# Fitting a nanobody to an ArsC family regulator

How does a binder grip a surface where greasy, polar and charged side chains sit side by side? That is the problem posed by this patch of helices and strand on an ArsC family transcriptional regulator from Comamonadaceae. Covering hydrocarbon generally pays, while polar groups stripped of water need new partners.

Target sequence: MQSSHSIAVTLYGIPNCDTVKKSRAWFADRGVEVAFHDFKKAGLDDAVLREWLRTLGAQQLLNRRGTTWRKLTPQQQASAAHDAGVAALLLAQTSLIKRPVVRLEVDGKTHYTVGHVPEVWQTLLQD

Starting nanobody: QVQLVESGGGLVQAGGSLRLSCAASGRTSPFPAVGWYRQAPGKQRELVAAINLLGSTDYGDFVKGRFTISRGNAKNTVYLQMNSLSVEDTAVYYCAALNVYYMVVGLLRESDYDYWGQGTQVTVSS

A model of the two together, with the target as the first chain:
């Protein structure tokens, strides 16, 4: 009898990022195949980003530690105080998005995480 | 079938405390999101508290500071500790759950929850 459990994992990021490498290794060590989406090469559909904004939150998605953030004007940086301002920045420059963003589809339900969060992944994949 | 069962309701004097519990049957893993809602007669159902897998919480404005949502050690049971109860807290309290992870649990809306318990009555006497 086959298991009815279905799992599909997509990891979004940049391959040279240490956190992305760590996260890909976590799934590989557990025999979970991961589709990788390099969003600098492949871009990111606005609809996908808007779903992330709804489920993860604008402030949680914004990477304030990178070169792209530091190169923004003071006015652009100030706009990030508001969720709408963050959304506009992320839609314009995907390099401002924290990585990885992980989409986990488990038994027909879609989950998103940002960053390296193995406790969450372990719980969602348990079963 | 997955079922949510609330317990711990009852009659309590104003100023008192109650601890509500929500347990799931028909499921082995914890729900990624669990919330408590309440409905008093003639009022709309309103958020009391919500919690995600990592312990991130959100509270309704009216209950902040008096109530605490938490998970048990195995994360399968969710509690609502209600302190400093007043007559305005009299309502049916519902457990709700969702099999989707939200990092910021405050982004969940009442309509996002898929599973609802039957409710437990809390009555606060003056």
């Amino acid at each position: 009898m086959q298991s009815s459990h279905s799992i599909a994992v997509t990891l979004y990021g940049i391959p040279n990022c240490d956190t992305v490498k760590k996260s890909r290794a976590w799934f590989a060590d557990r025999g979970v195949e991961v589709a990788f989406h390099d969003f600098k090469k492949a871009g990111l559909d606005d609809a996908v980003l808007r779903e992330w904004l709804r489920t993860l939150g604008a402030q949680q998605l914004l990477n304030r530690r990178g070169t792209t953030w530091r190169k923004l004007t003071p006015q652009q940086q100030a706009s990030a105080a508001h969720d709408a301002g963050v959304a506009a920045l992320l839609l314009a420059q995907t390099s401002l998005i924290k990585r990885p963003v992980v989409r986990l589809e488990v038994d027909g339900k879609t989950h998103y995480t940002v960053g390296h969060v193995p406790e969450v992944w372990q719980t969602l994949l348990q079963d | 079938q997955v079922q949510l069962v609330e317990s711990g309701g009852g009659l309590v004097q104003a100023g008192g405390s109650l601890r509500l519990s929500c347990a799931a049957s028909g499921r082995t893993s914890p729900f990624p999101a669990v919330g408590w809602y309440r409905q008093a007669p003639g009022k709309q159902r309103e958020l009391v508290a919500a919690i995600n897998l990592l312990g991130s919480t959100d509270y309704g404005d009216f209950v902040k500071g008096r109530f605490t949502i938490s998970r048990g050690n195995a994360k399968n049971t969710v509690y609502l500790q209600m302190n400093s109860l007043s007559v305005e807290d009299t309502a049916v309290y519902y457990c709700a759950a969702l099999n989707v992870y939200y990092m910021v649990v405050g982004l969940l809306r009442e309509s996002d929850y898929d599973y609802w318990g039957q409710g437990t009555q809390v009555t606060v006497s003056s």

Every structure and every effect on binding here comes from computation rather than experiment. Numbering is sequential along each chain, with no antibody scheme. Each candidate makes one change to the incumbent, the best nanobody so far.

## Asparagine in place of Ser29

Problem: Ser29, in CDR1, grazes the target's Gln126 and Asp127. Does an amide suit this spot?

Solution: Predicted binding is weaker. No reliable pose emerges, though the extra bulk may be unwelcome.

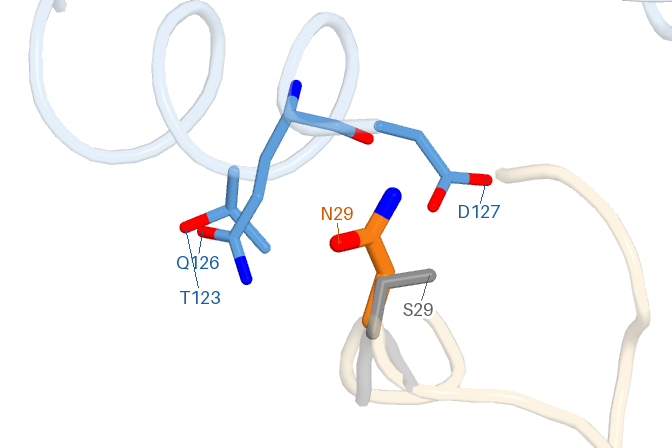
Asparagine (orange) in place of Ser29 (gray), overlaid on the incumbent's pose near target Thr123, Gln126 and Asp127 (blue). Here and below, any dashes link polar atoms that lie close in one sampled model; only those that persist from model to model count as bonds in the text.

## Asparagine in place of Asp112

Problem: Asp112, in CDR3, has no consistent target contact. What happens without its charge?

Solution: The candidate comes out far behind in the prediction, with its placement uncertain. Lost attraction to the target's nearby Arg54 could be responsible.

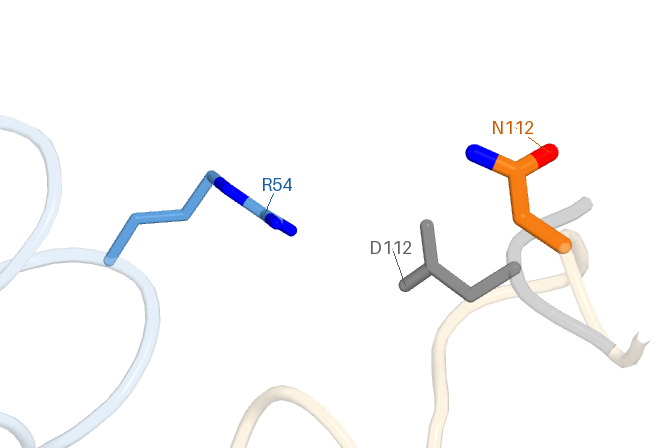
Asparagine in place of Asp112, overlaid on the incumbent's pose near target Arg54.

## Leucine in place of Tyr102

Problem: Tyr102, in CDR3, rests against target Thr55. Can an aliphatic side chain do this job?

Solution: The change is computed to be strongly unfavorable. The binding geometry is unresolved, but branched leucine may imitate a flat ring poorly.

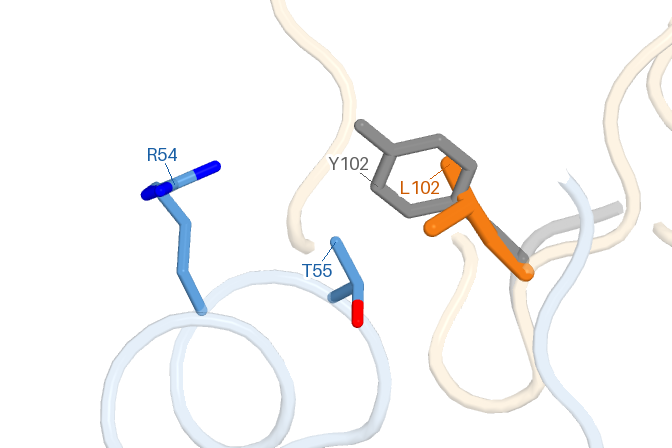
Leucine in place of Tyr102, with target Arg54 and Thr55.

## Proline in place of Leu107

Problem: Leu107, in CDR3, brushes the target from Leu53 through Gly57. How does a more rigid residue fare?

Solution: It underperforms badly in silico and yields no trustworthy pose. Proline's constrained backbone may distort the loop.

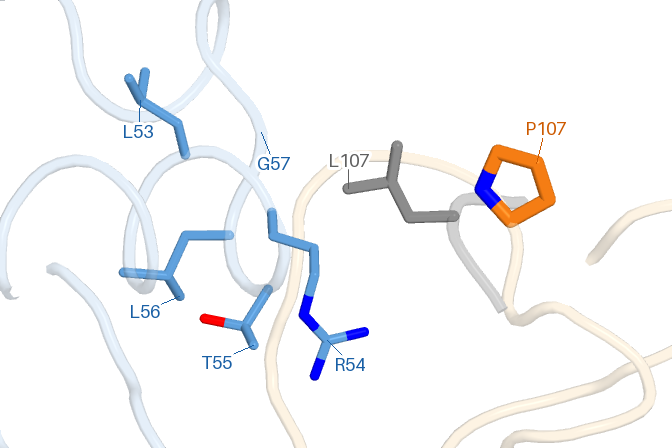
Proline in place of Leu107, overlaid on the incumbent's pose beside target Leu53 through Gly57.

## Valine in place of Thr28

Problem: Thr28, in CDR1, lightly touches target Asp127. What does trading its hydroxyl for a methyl do?

Solution: The candidate comes out behind in the prediction. With no dependable structure, contacts cannot explain why.

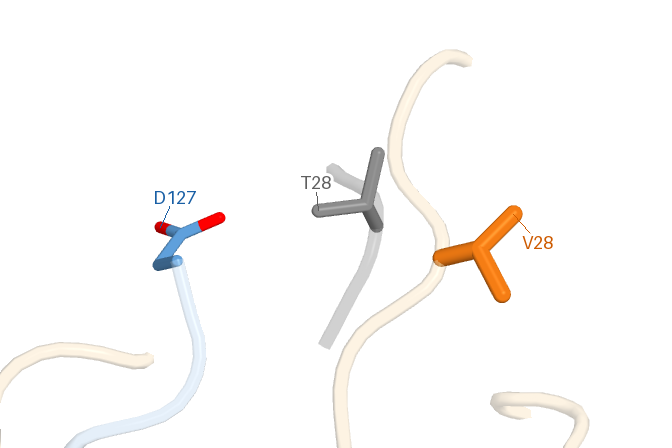
Valine in place of Thr28, overlaid on the incumbent's pose near target Asp127.

## Aspartate in place of Ser29

Problem: Ser29 just reaches the target's Gln126 and Asp127. Does a charge belong here?

Solution: Predicted binding is much weaker, and the pose is uncertain. Repulsion from target Asp127 may compound the bulk that aspartate shares with asparagine.

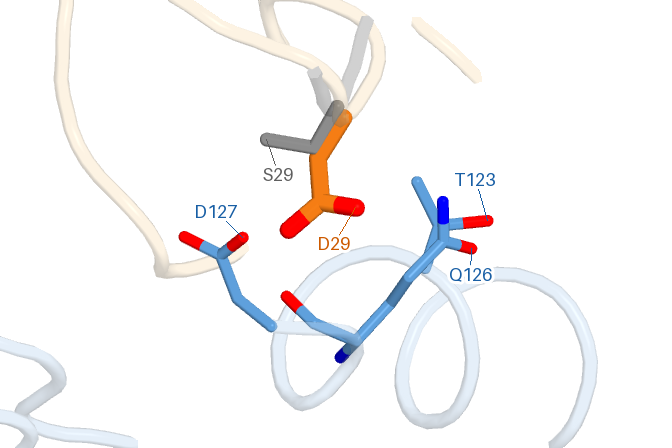
Aspartate in place of Ser29, overlaid on the incumbent's pose near target Thr123, Gln126 and Asp127.

## Lysine in place of Val104

Problem: Val104, in CDR3, lies against target Gln60. Would that polar neighbor prefer lysine?

Solution: The change is computed to be unfavorable. No clear arrangement emerges, but partly burying a charge could be costly.

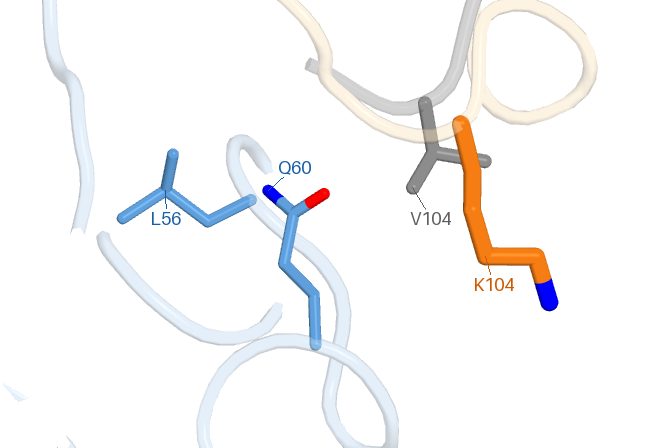
Lysine in place of Val104, with target Leu56 and Gln60.

## Methionine in place of Leu107

Problem: Leu107 skims the target's helix end, from Leu53 through Gly57. What about a more flexible hydrophobic residue?

Solution: Methionine underperforms in silico, without a convincing pose. Its mobile chain may cost more to hold still.

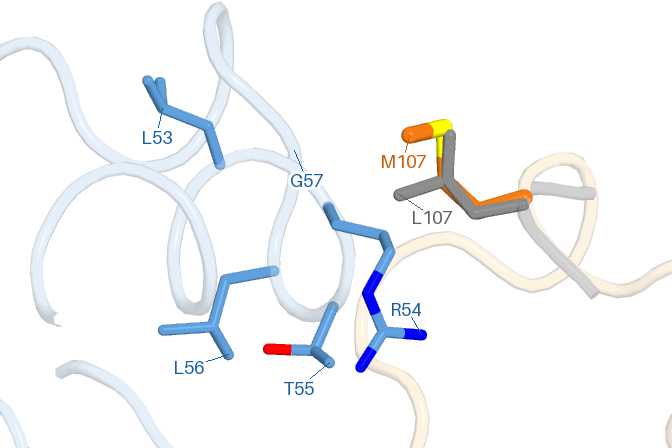
Methionine in place of Leu107, with target Leu53 through Gly57.

## Aspartate in place of Tyr102

Problem: Tyr102 leans on target Thr55. Can a small hydrogen bond acceptor serve instead?

Solution: This candidate falls far behind in the prediction and cannot be placed reliably. Aspartate probably gives up the ring's packing while adding a charge that prefers water.

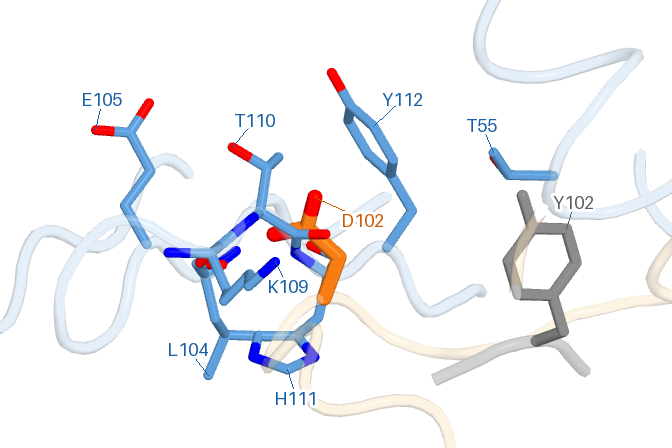
Aspartate in place of Tyr102, overlaid on the incumbent's pose, with target residues including Thr55, Lys109 and His111.

## Tyrosine in place of Leu53

Problem: The binder's own Leu53, in CDR2, sits against target Thr123. How does a larger, aromatic side chain compare?

Solution: Predicted binding is far weaker. The geometry is in doubt, but the ring may fit poorly against the target helix.

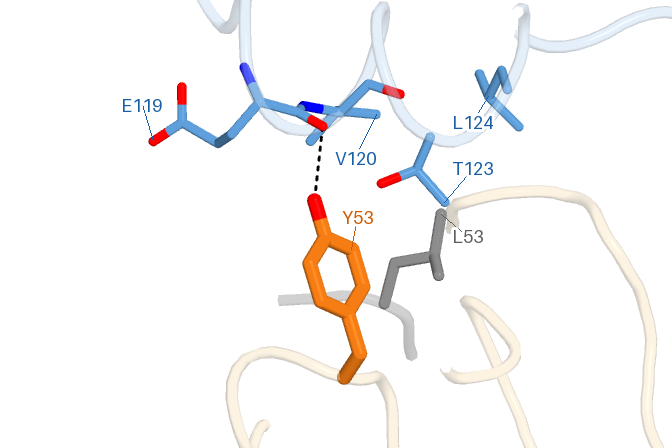
Tyrosine in place of binder Leu53, with target Glu119, Val120, Thr123 and Leu124.

## Phenylalanine in place of Tyr102

Problem: Tyr102 contacts target Thr55. What follows from removing just its hydroxyl?

Solution: The candidate greatly outperforms the start in silico and becomes the incumbent. Phe102 meets both Arg54 and Thr55 of the target, and binder Met103 gains a backbone-to-backbone hydrogen bond with Thr55. Binder Val100 and Val104 lose their respective packing against target Lys109 and Gln60. Plausibly, the bare ring lets the loop settle without burying a hydroxyl.

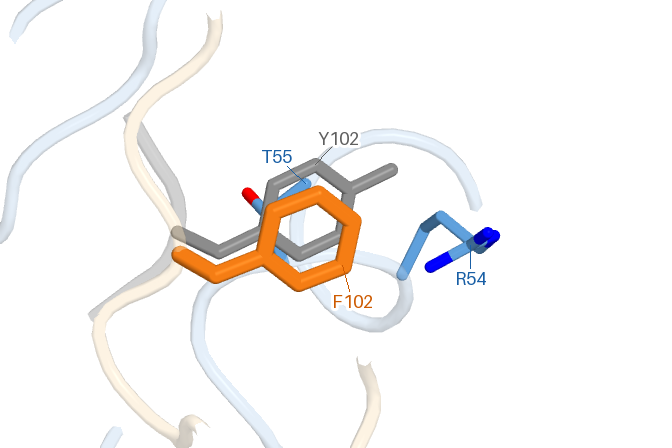
Phenylalanine in place of Tyr102, with target Arg54 and Thr55.

## Asparagine in place of Thr28

Problem: In this incumbent, Thr28 hydrogen bonds to target Asp127. How does an amide compare?

Solution: Predicted binding is stronger, and the change carries forward. Asn28 has no persistent target partner, so the contacts leave the gain unexplained.

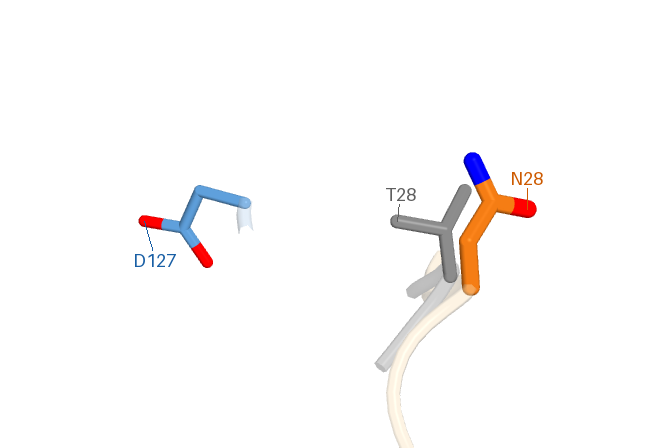
Asparagine in place of Thr28, with target Asp127.

## Lysine in place of Leu53

Problem: Binder Leu53 now nestles against target Val120 and Thr123. Can lysine's long chain take over?

Solution: The change is computed to be highly unfavorable, and no credible pose results. A charged tip probably suits this partly greasy patch poorly.

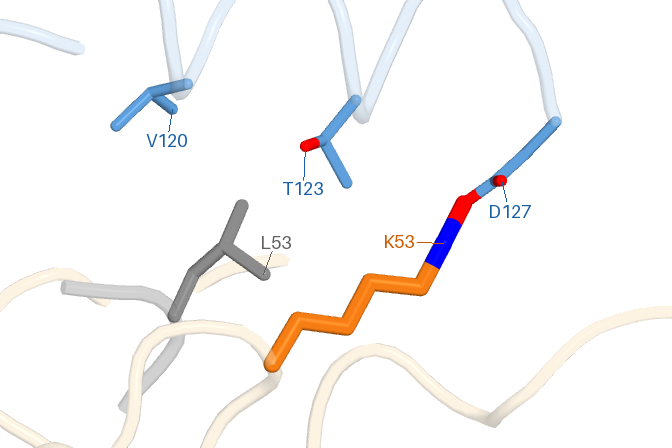
Lysine in place of binder Leu53, with target Val120, Thr123 and Asp127.

## Glutamate in place of Asp114

Problem: Asp114, in CDR3, forms a salt bridge with target Lys109. What does an extra methylene do?

Solution: Glutamate comes out ahead in the prediction and is kept. The bridge persists, and binder Ser29 gains a hydrogen bond to target Asp127. The longer reach may let the nanobody sit more comfortably.

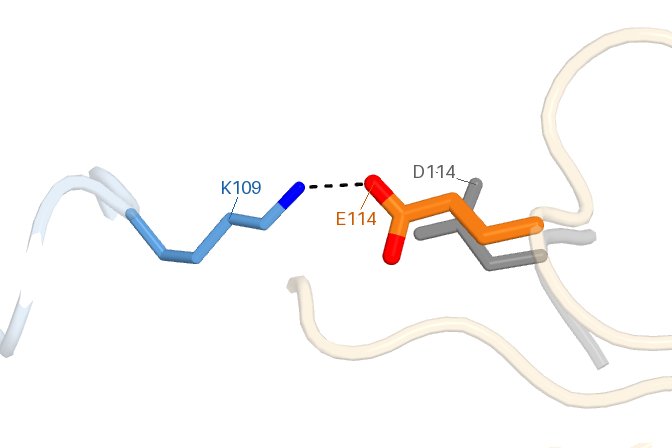
Glutamate in place of Asp114, with target Lys109.

## Leucine in place of Tyr101

Problem: Tyr101, in CDR3, covers target Thr113 and Val120 and makes a backbone hydrogen bond to His111. How does leucine fare?

Solution: Predicted binding is much weaker. Leu101 keeps the backbone bond but loses the packing, suggesting that the ring's breadth matters. Binder Met103 trades target Gln60 for Thr113, while binder Ser29 and Leu54 let go of target Asp127 and Glu119, respectively.

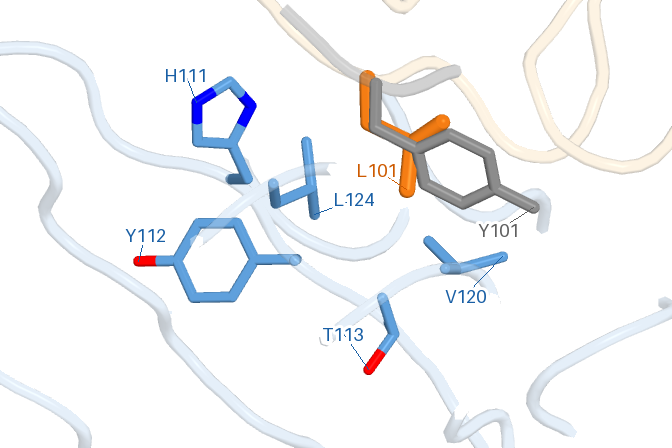
Leucine in place of Tyr101, with target His111, Tyr112, Thr113, Val120 and Leu124.

## Glycine in place of Leu53

Problem: In the current incumbent, binder Leu53 presses on target Thr123 and Leu124. What if its side chain goes?

Solution: The candidate underperforms severely in silico. Gly53 holds no stable contact, binder Pro30 leaves target Thr123, and binder Val104 loses a backbone hydrogen bond with target Thr55. Leucine seems to brace the wider interface.

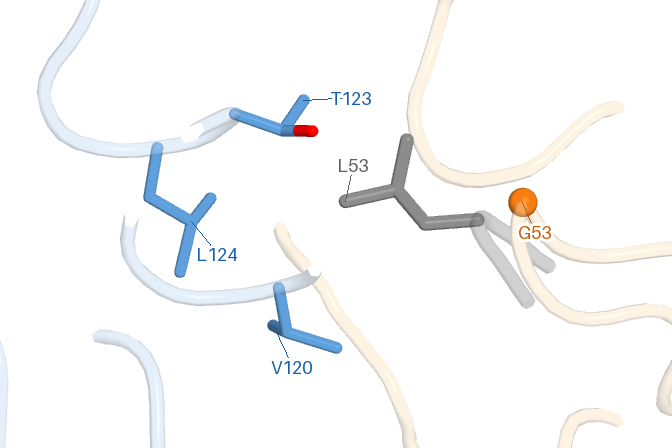
Glycine in place of binder Leu53, with target Val120, Thr123 and Leu124.

## Leucine in place of Asn99

Problem: Asn99, in CDR3, makes glancing contact with target Lys109 and His111. Does a similarly sized hydrocarbon suit it?

Solution: The change is computed to be very unfavorable. Leu99 does pack against target Lys109, so contacts alone give no explanation. Perhaps the amide helps shape the loop.

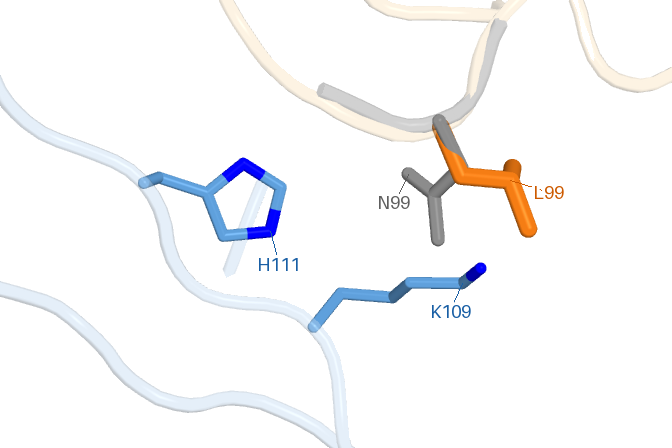
Leucine in place of Asn99, with target Lys109 and His111.

## Asparagine in place of Leu53

Problem: Binder Leu53 rests on target Thr123 and Leu124. Can a polar residue of similar shape stand in?

Solution: It comes out far behind in the prediction. Asn53 only grazes target Thr123. Binder Arg109 gains packing against target Arg54, but binder Pro30 and Pro32 lose their helix contacts, and Val104 loses its backbone bond to target Thr55. Hydrophobic character apparently matters alongside shape.

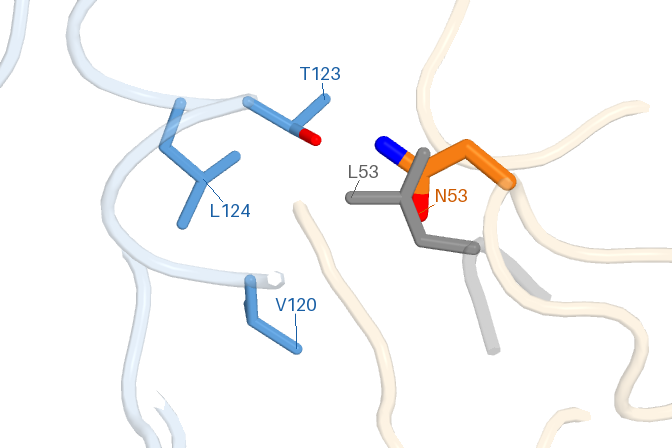
Asparagine in place of binder Leu53, with target Val120, Thr123 and Leu124.

## The resulting design

The best candidate combines phenylalanine in place of Tyr102, asparagine in place of Thr28 and glutamate in place of Asp114. Its predicted binding is much stronger than the start's, and its interface is modelled with confidence.

Final sequence: QVQLVESGGGLVQAGGSLRLSCAASGRNSPFPAVGWYRQAPGKQRELVAAINLLGSTDYGDFVKGRFTISRGNAKNTVYLQMNSLSVEDTAVYYCAALNVYFMVVGLLRESDYEYWGQGTQVTVSS

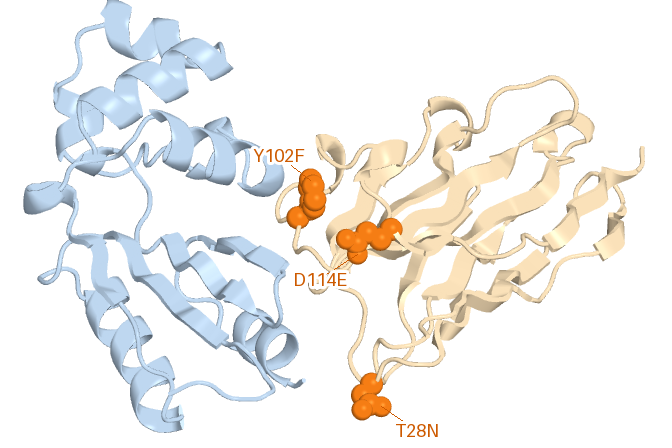
The whole complex, with the target pale blue, the binder pale orange and the changed side chains as orange spheres.

## What this target wants

The predictions favor an aromatic pair in CDR3: Tyr101 over target Thr113 and Val120, and hydroxyl-free Phe102 against target Arg54 and Thr55. Next to them, hydrophobic Met103 and Val104 cover target Leu56 and Gln60 and bond to the backbone of Thr55, which binder Leu107 also contacts. On the target helix from Glu119 to Leu124, the binder's Leu53 packs alongside its Leu54, Pro30 and Pro32.

Complementary charges complete the modelled interface. Binder Asp112 pairs with target Arg54, Glu114 with target Lys109, and the untested framework residue Lys75 with target Glu119. In CDR1, the predictions prefer asparagine at 28 and a small, neutral serine at 29.

They disfavor losing either aromatic ring, neutralizing Asp112, putting lysine at 104 or leucine at 99, and swapping Leu107 for proline or methionine. Binder position 53 appears especially demanding: aromatic, charged, polar and minimal replacements all fall far behind leucine in silico.